Designing an antibody Fv against a type 11 methyltransferase

The target is methyltransferase type 11 from Bacteroidota, possibly one domain of it: MKTVLVFKTSISKKSHIKTVKPFLNNLITKNEYWNFDLEDCDNILRVETQELKADSICKILNNQGFYCEELY

The starting Fv, with heavy (H:) and light (L:) chains each numbered sequentially: VH: DVQLQESGPSLVKPSQTLSLTCSVTGDTSGLLLVSWIRKFPGNRLEYMGYVFYDGDTDYNPSLKSRISITRDTSKNQYYLDLNSVTTEDTATYYCANYTLDYWGQGTLVTVSA VL: DIVLTQSPATLSVTPGNSVSLSCRASQSVSFILHWYQQKSHESPRLLIKFAKQLESGIPSRFSGSGSGTDFTLSINSVETEDFGMYFCQQSYSDPDTFGGGTKLEIK

Co-folded model of the target and the binder:
């Protein structure tokens, strides 16, 4: 069963999304999804996944120089 | 480790095009985003713009009519062209990665007749 | 453009004392504000990212605080190698902008 992981990020612009997109796409499977909400003040990333861990997602963003903190 | 180094002429005449090269080593995939920043006499820093790995650019609106940032992925080189320069374009020019945590040494460009 | 106003323009300090440098944004940049040090004839060096996250290799006497529009860089027990220029920079909204800098000098 899929769950939705939610993250506060420093992704505040479309260019930031473009930077991380190849790495996020490489991480997820074809039935998993991610999206950024740039209208939200916490710059929310949502990831719909069956088995991915929050740490793996944050490592992707951190490796590209962005802030990432899981929200509960 | 990613390293960046600027090169190009140190003196350019007014009305000419300032052309600089950023050479990148240690890049893993050609997905590096390179930004250009300049520091004027008097310590004011200005973000100039960047080029994406797919060639898309985003420029500071203050420069958009004069600036071109391009790349050659086969050489891991990134280029800054600034057209129609004046003495007010005299500055130290830096290339850096997108998040500005790796900077080149900078190169001083003087615009003078 | 988001204007970052740094104060004071110059700060003279005796080594061993602590200081705070201010950066104020003309509109909210959330927490997406960074601090740089630049010594003479060197490139800028990232100290603090995302308002308060210390960059690897930076001494722990440096710290950052604030959010929204008001940000502070603090240096506890200033050392002689700390003098130079300090800049804040926001990457929240295009174009990225820098503050005008604070010069930290030895009294």
């Amino acid at each position: 069963m899929k769950t939705v992981l939610v993250f506060k990020t420093s992704i505040s612009k479309k260019s930031h999304i473009k930077t991380v997109k190849p790495f996020l796409n490489n991480l997820i499977t074809k039935n998993e999804y991610w999206n950024f909400d740039l209208e939200d003040c916490d710059n929310i990333l949502r990831v719909e996944t069956q088995e991915l861990k929050a740490d793996s997602i944050c490592k992707i963003l951190n490796n590209q120089g962005f802030y990432c903190e899981e929200l509960y | 480790d990613v390293q960046l180094q600027e090169s190009g002429p140190s003196l350019v005449k007014p009305s000419q095009t300032l052309s600089l090269t950023c050479s990148v080593t240690g890049d893993t995939s050609g997905l590096l985003l390179v930004s250009w920043i300049r520091k004027f006499p008097g310590n004011r820093l200005e973000y100039m713009g960047y080029v994406f790995y797919d060639g898309d650019t985003d420029y500071n609106p203050s420069l958009k009519s004069r600036i071109s940032i391009t790349r050659d992925t086969s050489k891991n080189q990134y280029y800054l062209d600034l057209n129609s320069v004046t003495t007010e374009d005299t500055a130290t020019y830096y290339c850096a990665n997108y998040t500005l945590d790796y900077w080149g040494q900078g190169t001083l460009v003087t615009v003078s007749a | 453009d988001i204007v970052l106003t740094q104060s004071p323009a110059t700060l003279s300090v005796t080594p061993g004392n602590s200081v705070s440098l201010s950066c104020r944004a003309s509109q909210s940049v959330s927490f997406i504000l960074h601090w740089y040090q630049q010594k003479s004839h060197e490139s800028p060096r990232l100290l603090i990212k995302f308002a308060k996250q210390l960059e690897s290799g930076i001494p722990s006497r440096f710290s950052g605080s604030g959010s929204g529009t008001d940000f502070t860089l603090s240096i506890n027990s200033v050392e002689t190698e700390d003098f130079g220029m300090y800049f804040c920079q926001q990457s929240y909204s295009d174009p990225d902008t820098f503050g005008g800098g604070t010069k930290l000098e030895i009294k």

All structures and binding effects here are computed estimates that experiments would have to confirm.

Q: What do H:Tyr53Phe, H:Tyr98Lys and L:Asp94Ile together do to affinity for the target?

A: They sharply reduce predicted affinity, and no reliable pose emerges. In the starting design, H:Tyr53 hydrogen-bonds to the backbone of target Lys18, H:Tyr98 hydrogen-bonds to target Ser15 and His16, and L:Asp94 forms a salt bridge with target Lys13. The mutant removes two hydroxyls and an acid at once, so no single loss can be blamed.

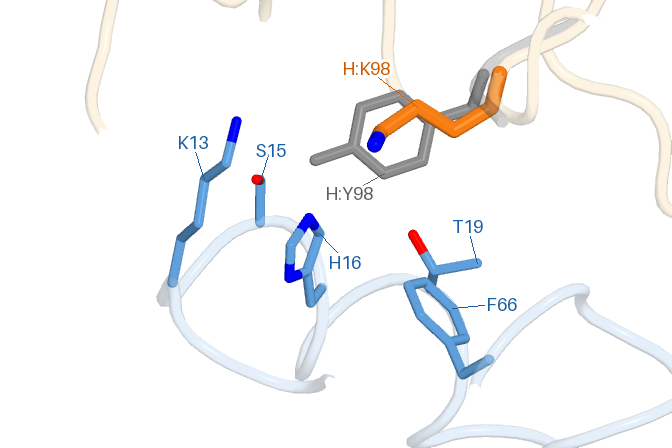
H:Tyr98Lys laid onto the earlier pose near target Ser15, His16 and Phe66, with the old side chain gray, the new one orange and target residues blue. Only one of the repeated predictions is pictured each time, with dashes for its possible hydrogen bonds; only those that persist from model to model count as bonds in the text.

Q: How about H:Tyr53Ile, L:Phe31Ser and L:Phe50Tyr? Worth it?

A: Probably not; binding is predicted to fall steeply, with no dependable pose. Both light-chain phenylalanines rest against target Ser10 and Tyr67, with L:Phe31 also reaching Lys8 and L:Phe50 reaching Phe66. Shrinking one ring to serine and adding a hydroxyl to the other may spoil this patch, though isoleucine also gives up the H:Tyr53 hydrogen bond.

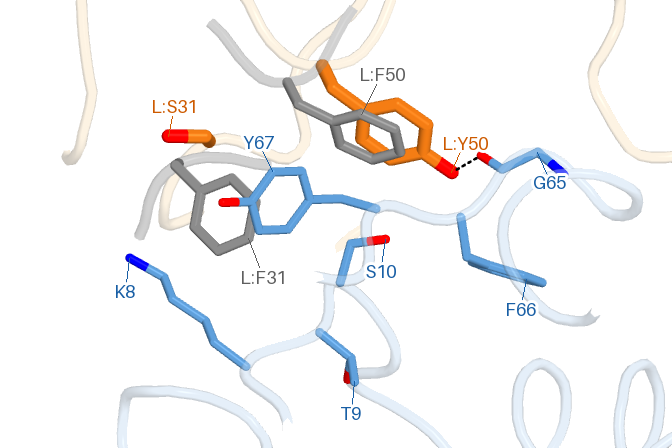
L:Phe50Tyr and L:Phe31Ser beside target Lys8, Ser10, Phe66 and Tyr67.

Q: With H:Leu100Gln, is binding tightened or loosened?

A: Tightened, by the look of the model. This CDR-H3 leucine has no lasting target contact, whereas glutamine hydrogen-bonds to the backbone of target Asn63 and lies against Gln64. Its amide seems to suit this polar end of a helix, enough to outweigh H:Tyr98 losing its hold on target Ser15 and His16. This mutant becomes the best design so far.

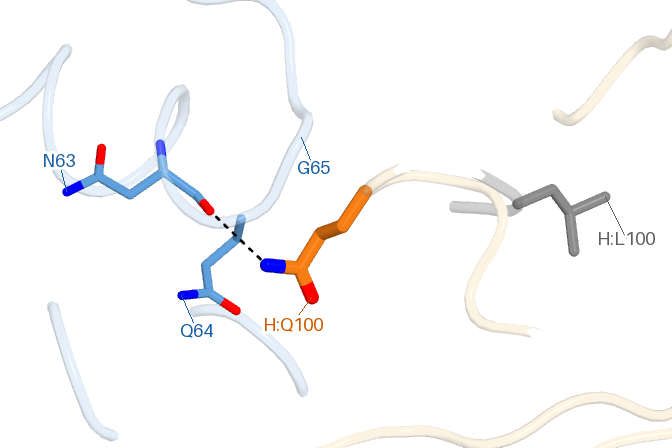
H:Leu100Gln near target Asn63, Gln64 and Gly65, with the old binder laid onto the new pose.

Q: Should I expect L:Asp94Ile alone to leave binding intact, or change it?

A: Expect a large change for the worse; the model cannot place the binder with confidence. The CDR-L3 aspartate packs against target Lys13 and pairs with its positive charge, which a branched hydrocarbon cannot do. That salt bridge looks like an anchor, and this replacement could by itself account for the first mutant's result.

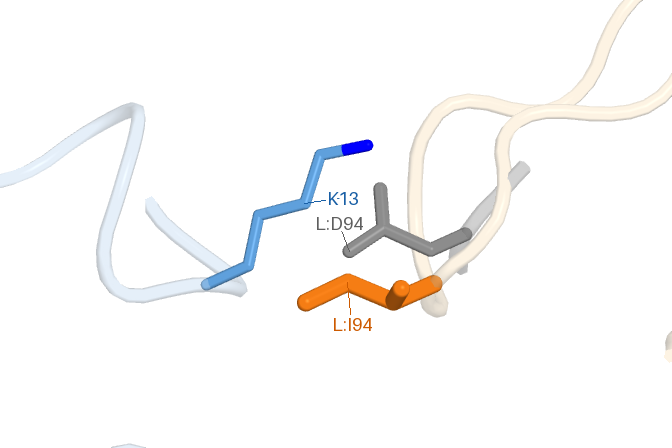
L:Asp94Ile next to target Lys13.

Q: If L:Gln53Glu were made, would you call the result a stronger or weaker binder?

A: Neither; predicted binding is comparable to before. Both side chains lie against target Tyr67 from CDR-L2. They are nearly the same shape, which suggests that this contact is indifferent to the added charge. The best design so far keeps glutamine.

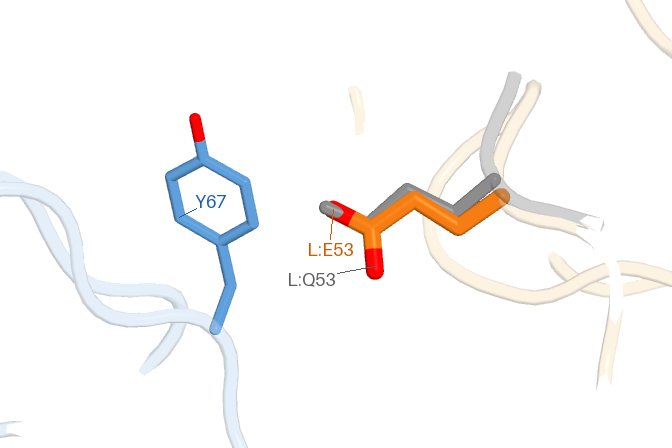
L:Gln53Glu next to target Tyr67.

Q: What is your verdict on H:Ser29Arg, L:Phe31Ser and L:Ser93Asn: a help, a hindrance, or neither?

A: A major hindrance in the prediction, which yields no trustworthy pose. H:Ser29 only grazes target Phe23, and L:Ser93 only grazes target Lys13. Losing the L:Phe31 ring from target Lys8, Ser10 and Tyr67 is the natural suspect, as in the second mutant, but the larger arginine and asparagine could also crowd the interface.

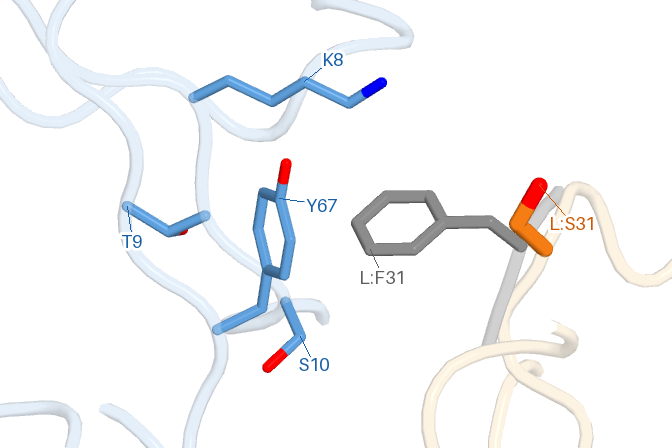
L:Phe31Ser laid onto the earlier pose near target Lys8, Ser10 and Tyr67.

Q: What do L:Phe31Trp, L:Tyr92Arg and L:Asp94Ser do to affinity?

A: They greatly reduce it in the model, leaving the pose unresolved. Tryptophan enlarges the ring beside target Ser10, and arginine replaces a tyrosine that lies against target Ser12 and bonds to it through its backbone. Serine removes an acid from target Lys13. Losing that salt bridge while adding positive charge nearby is a plausible cause, so tryptophan's own effect stays unknown.

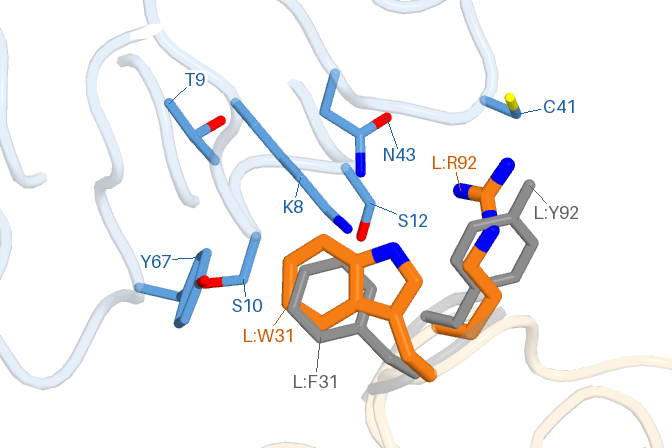
L:Phe31Trp and L:Tyr92Arg near target Lys8, Ser10, Ser12 and Tyr67.

Q: Suppose we try H:Leu33Ile, H:Tyr50Trp and H:Tyr53Gln. Worth it?

A: Probably not; binding is predicted to fall. H:Ile33 brushes target Thr19 as leucine did, and H:Trp50 still meets target Ser15, but H:Gln53 loses the hydrogen bond to the target Lys18 backbone. The pose shifts, separating H:Leu31 from target Pro22 and H:Gln100 from target Asn63 and Gln64. Either the bulkier ring or the lost bond might drive that movement.

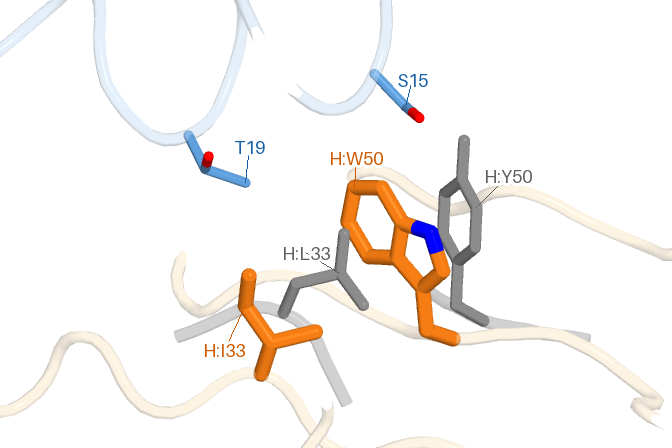
H:Tyr50Trp and H:Leu33Ile beside target Ser15 and Thr19.

Q: With H:Ser29Gly and H:Asp54Tyr, is binding tightened or loosened?

A: Greatly loosened, going by the prediction, and no convincing pose remains. H:Asp54 in CDR-H2 forms a salt bridge with target Lys18 that a bulky, neutral tyrosine cannot supply. This seems the likelier cause, since H:Ser29 hardly reaches target Phe23, although glycine could also make CDR-H1 floppier.

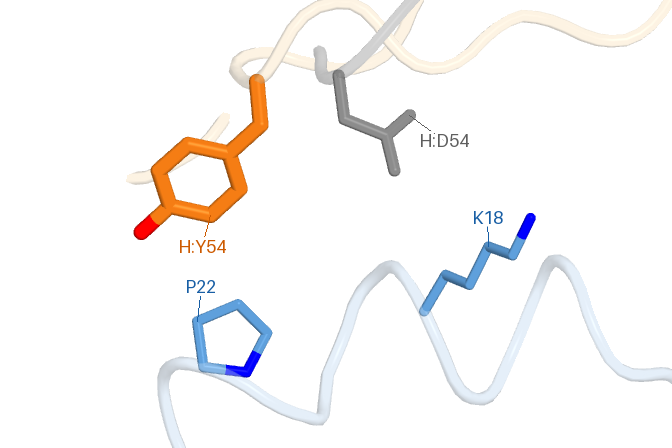
H:Asp54Tyr near target Lys18 and Pro22.

Q: Should I expect H:Phe52Tyr to leave binding intact, or change it?

A: Expect a change for the worse. Phenylalanine sits against target Lys18 and Thr19, while tyrosine sits against Ser15 and Lys18, and H:Asp56 gains packing with that lysine. The added hydroxyl finds no hydrogen bond to the target, so it may displace the ring or lose contact with water without compensation.

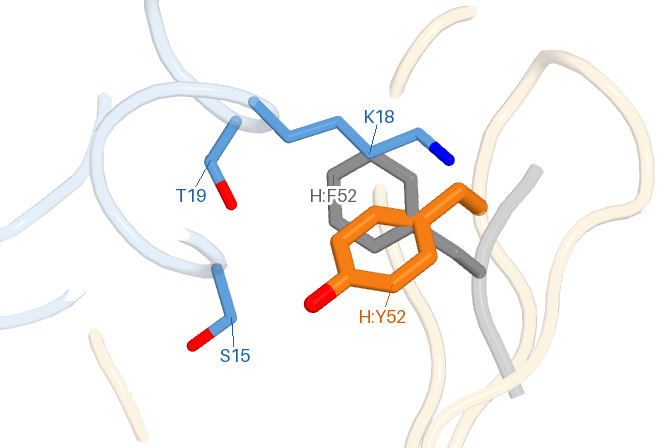
H:Phe52Tyr beside target Ser15, Lys18 and Thr19.

Q: With H:Leu33Lys and H:Thr99Glu, would you call the result a stronger or weaker binder?

A: Stronger, as computed. H:Lys33 makes no persistent target contact where leucine brushed Thr19, and H:Glu99 only skims target Gln64 and Gly65, as threonine did. The contacts do not explain the gain. Both replacements enter the best design so far.

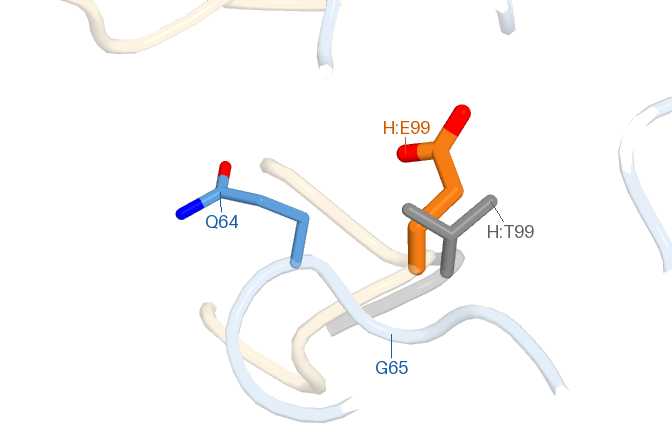
H:Thr99Glu near target Gln64 and Gly65.

Q: Could you give me your verdict on H:Leu31Lys, H:Tyr98Leu and L:Glu55Met?

A: A predicted help. H:Lys31 keeps leucine's packing against target Pro22 and Phe23, presumably through the hydrocarbon stretch of its side chain. H:98 and L:55 have no stable target contact before or after. Elsewhere, H:Glu99 settles against target Phe66 and framework residue L:Lys49 hydrogen-bonds to the target Gly65 backbone, while H:Tyr53 loses its hydrogen bond and L:Gln53 leaves target Tyr67. The benefit may be indirect, and no one replacement can take credit. All three join the best design so far.

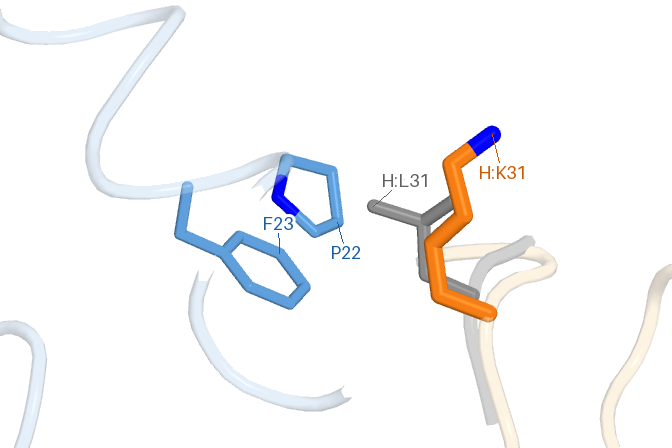
H:Leu31Lys beside target Pro22 and Phe23.

Q: What do H:Tyr53Val and L:Ser91Arg do to affinity?

A: They reduce predicted affinity severely, with no credible pose. H:Tyr53 now only brushes target Lys18 and Pro22, while L:Ser91 sits at the edge of target Ser12, Lys13 and His16. A long, positive arginine there could crowd the site and repel Lys13, though the valine's effect cannot be separated out.

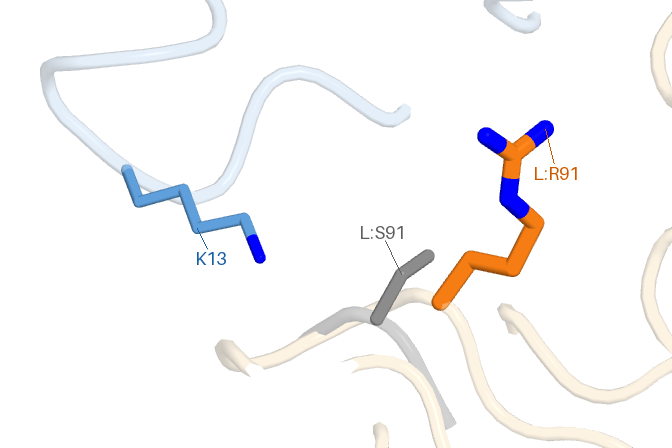
L:Ser91Arg next to target Lys13.

Q: And H:Lys33Gly with H:Glu99Thr? Worth it?

A: Probably not; weaker binding is predicted. H:Thr99 keeps the contact with target Phe66 and adds a hydrogen bond to the Gln64 backbone, and H:Tyr53 gains packing with target Pro22. But H:Gly33 gives up lysine's light touch on target Ser15, H:Tyr50 leaves that serine, and H:Phe52 leaves target Thr19. Perhaps a side chain at H:33 supports those rings, but this pair does not establish it.

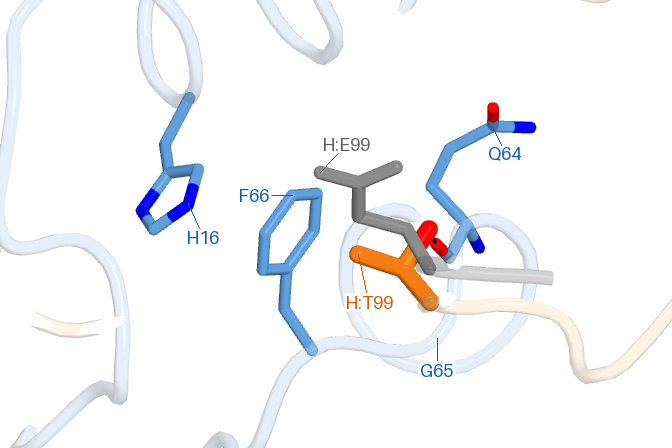
H:Glu99Thr near target His16, Gln64, Gly65 and Phe66.

Q: With H:Gln100Leu and L:Ser91Asp, is binding tightened or loosened?

A: Much loosened, by the look of the model. L:Asp91 gains a salt bridge with target Lys13, a hydrogen bond to His16 and a backbone hydrogen bond to Ser12. L:Ser30 and L:Phe31 also pick up target Cys41 and Thr9, respectively. However, H:Leu100 forfeits glutamine's contacts with target Asn63 and Gln64, H:Ser29 and H:Lys31 leave target Phe23, and H:Glu99 leaves target Phe66. The light chain's gains apparently cannot repay the heavy chain's losses.

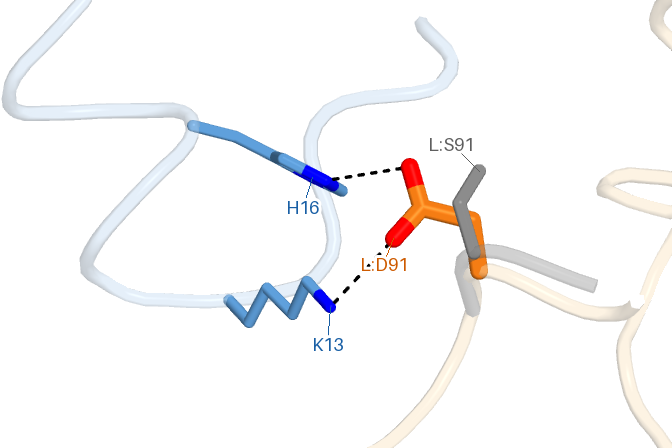
L:Ser91Asp beside target Lys13 and His16.

Q: Should I expect L:Tyr92Ser and L:Asp96Arg to leave binding intact, or change it?

A: Expect a large change for the worse, with no firm pose. Serine removes the ring lying against target Ser12, and arginine turns a salt-bridge partner of target Lys13 into a like charge. Repulsion would fit the other results around this lysine, though either replacement may contribute.

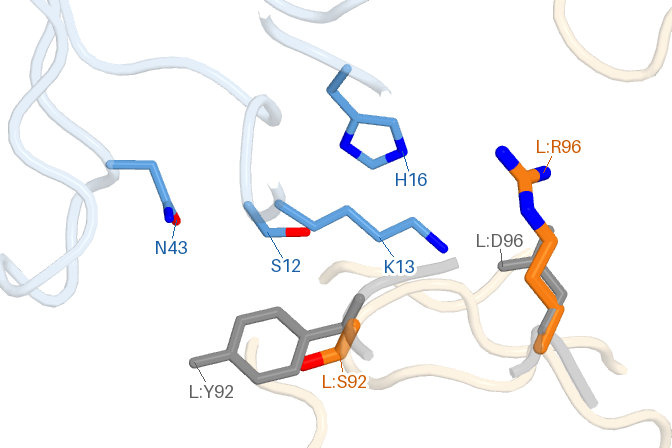
L:Tyr92Ser and L:Asp96Arg laid onto the earlier pose near target Ser12, Lys13 and His16.

The best design overall carries H:Leu31Lys, H:Leu33Lys, H:Tyr98Leu, H:Thr99Glu, H:Leu100Gln and L:Glu55Met. It is predicted to bind far better than the starting design, with a confidently modelled interface.

Its sequence is: VH: DVQLQESGPSLVKPSQTLSLTCSVTGDTSGKLKVSWIRKFPGNRLEYMGYVFYDGDTDYNPSLKSRISITRDTSKNQYYLDLNSVTTEDTATYYCANLEQDYWGQGTLVTVSA VL: DIVLTQSPATLSVTPGNSVSLSCRASQSVSFILHWYQQKSHESPRLLIKFAKQLMSGIPSRFSGSGSGTDFTLSINSVETEDFGMYFCQQSYSDPDTFGGGTKLEIK

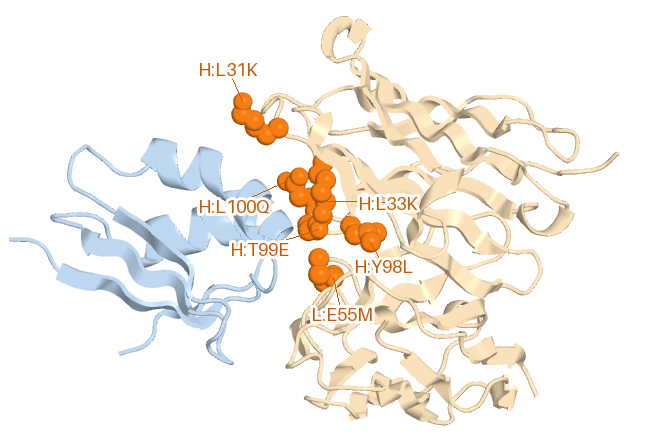
The whole final complex, with the target pale blue, the binder pale orange and side chains that differ from the start as orange spheres.

For this target, the predictions favor acids facing its lysines: L:Asp94 and L:Asp96 at Lys13, and H:Asp54 and H:Asp56 at Lys18. They favor glutamine over leucine at H:100, reaching the target Asn63 backbone, and phenylalanine over tyrosine at H:52, against the helix bearing target Ser15, Lys18 and Thr19. Single replacements support L:Asp94, H:Gln100 and H:Phe52 directly.

On less direct evidence, they favor keeping the aromatic rings of L:Phe31 and L:Phe50 by target Ser10 and Tyr67, L:Tyr92 by Ser12, and H:Tyr50 by Ser15. H:31 accepts leucine or lysine against target Pro22 and Phe23, while H:Glu99 and L:Lys49 hold target Phe66 and Gly65. The predictions argue against removing the paired acids, placing arginine near target Lys13, or accepting new bonds on one side of the interface at the cost of contacts on the other.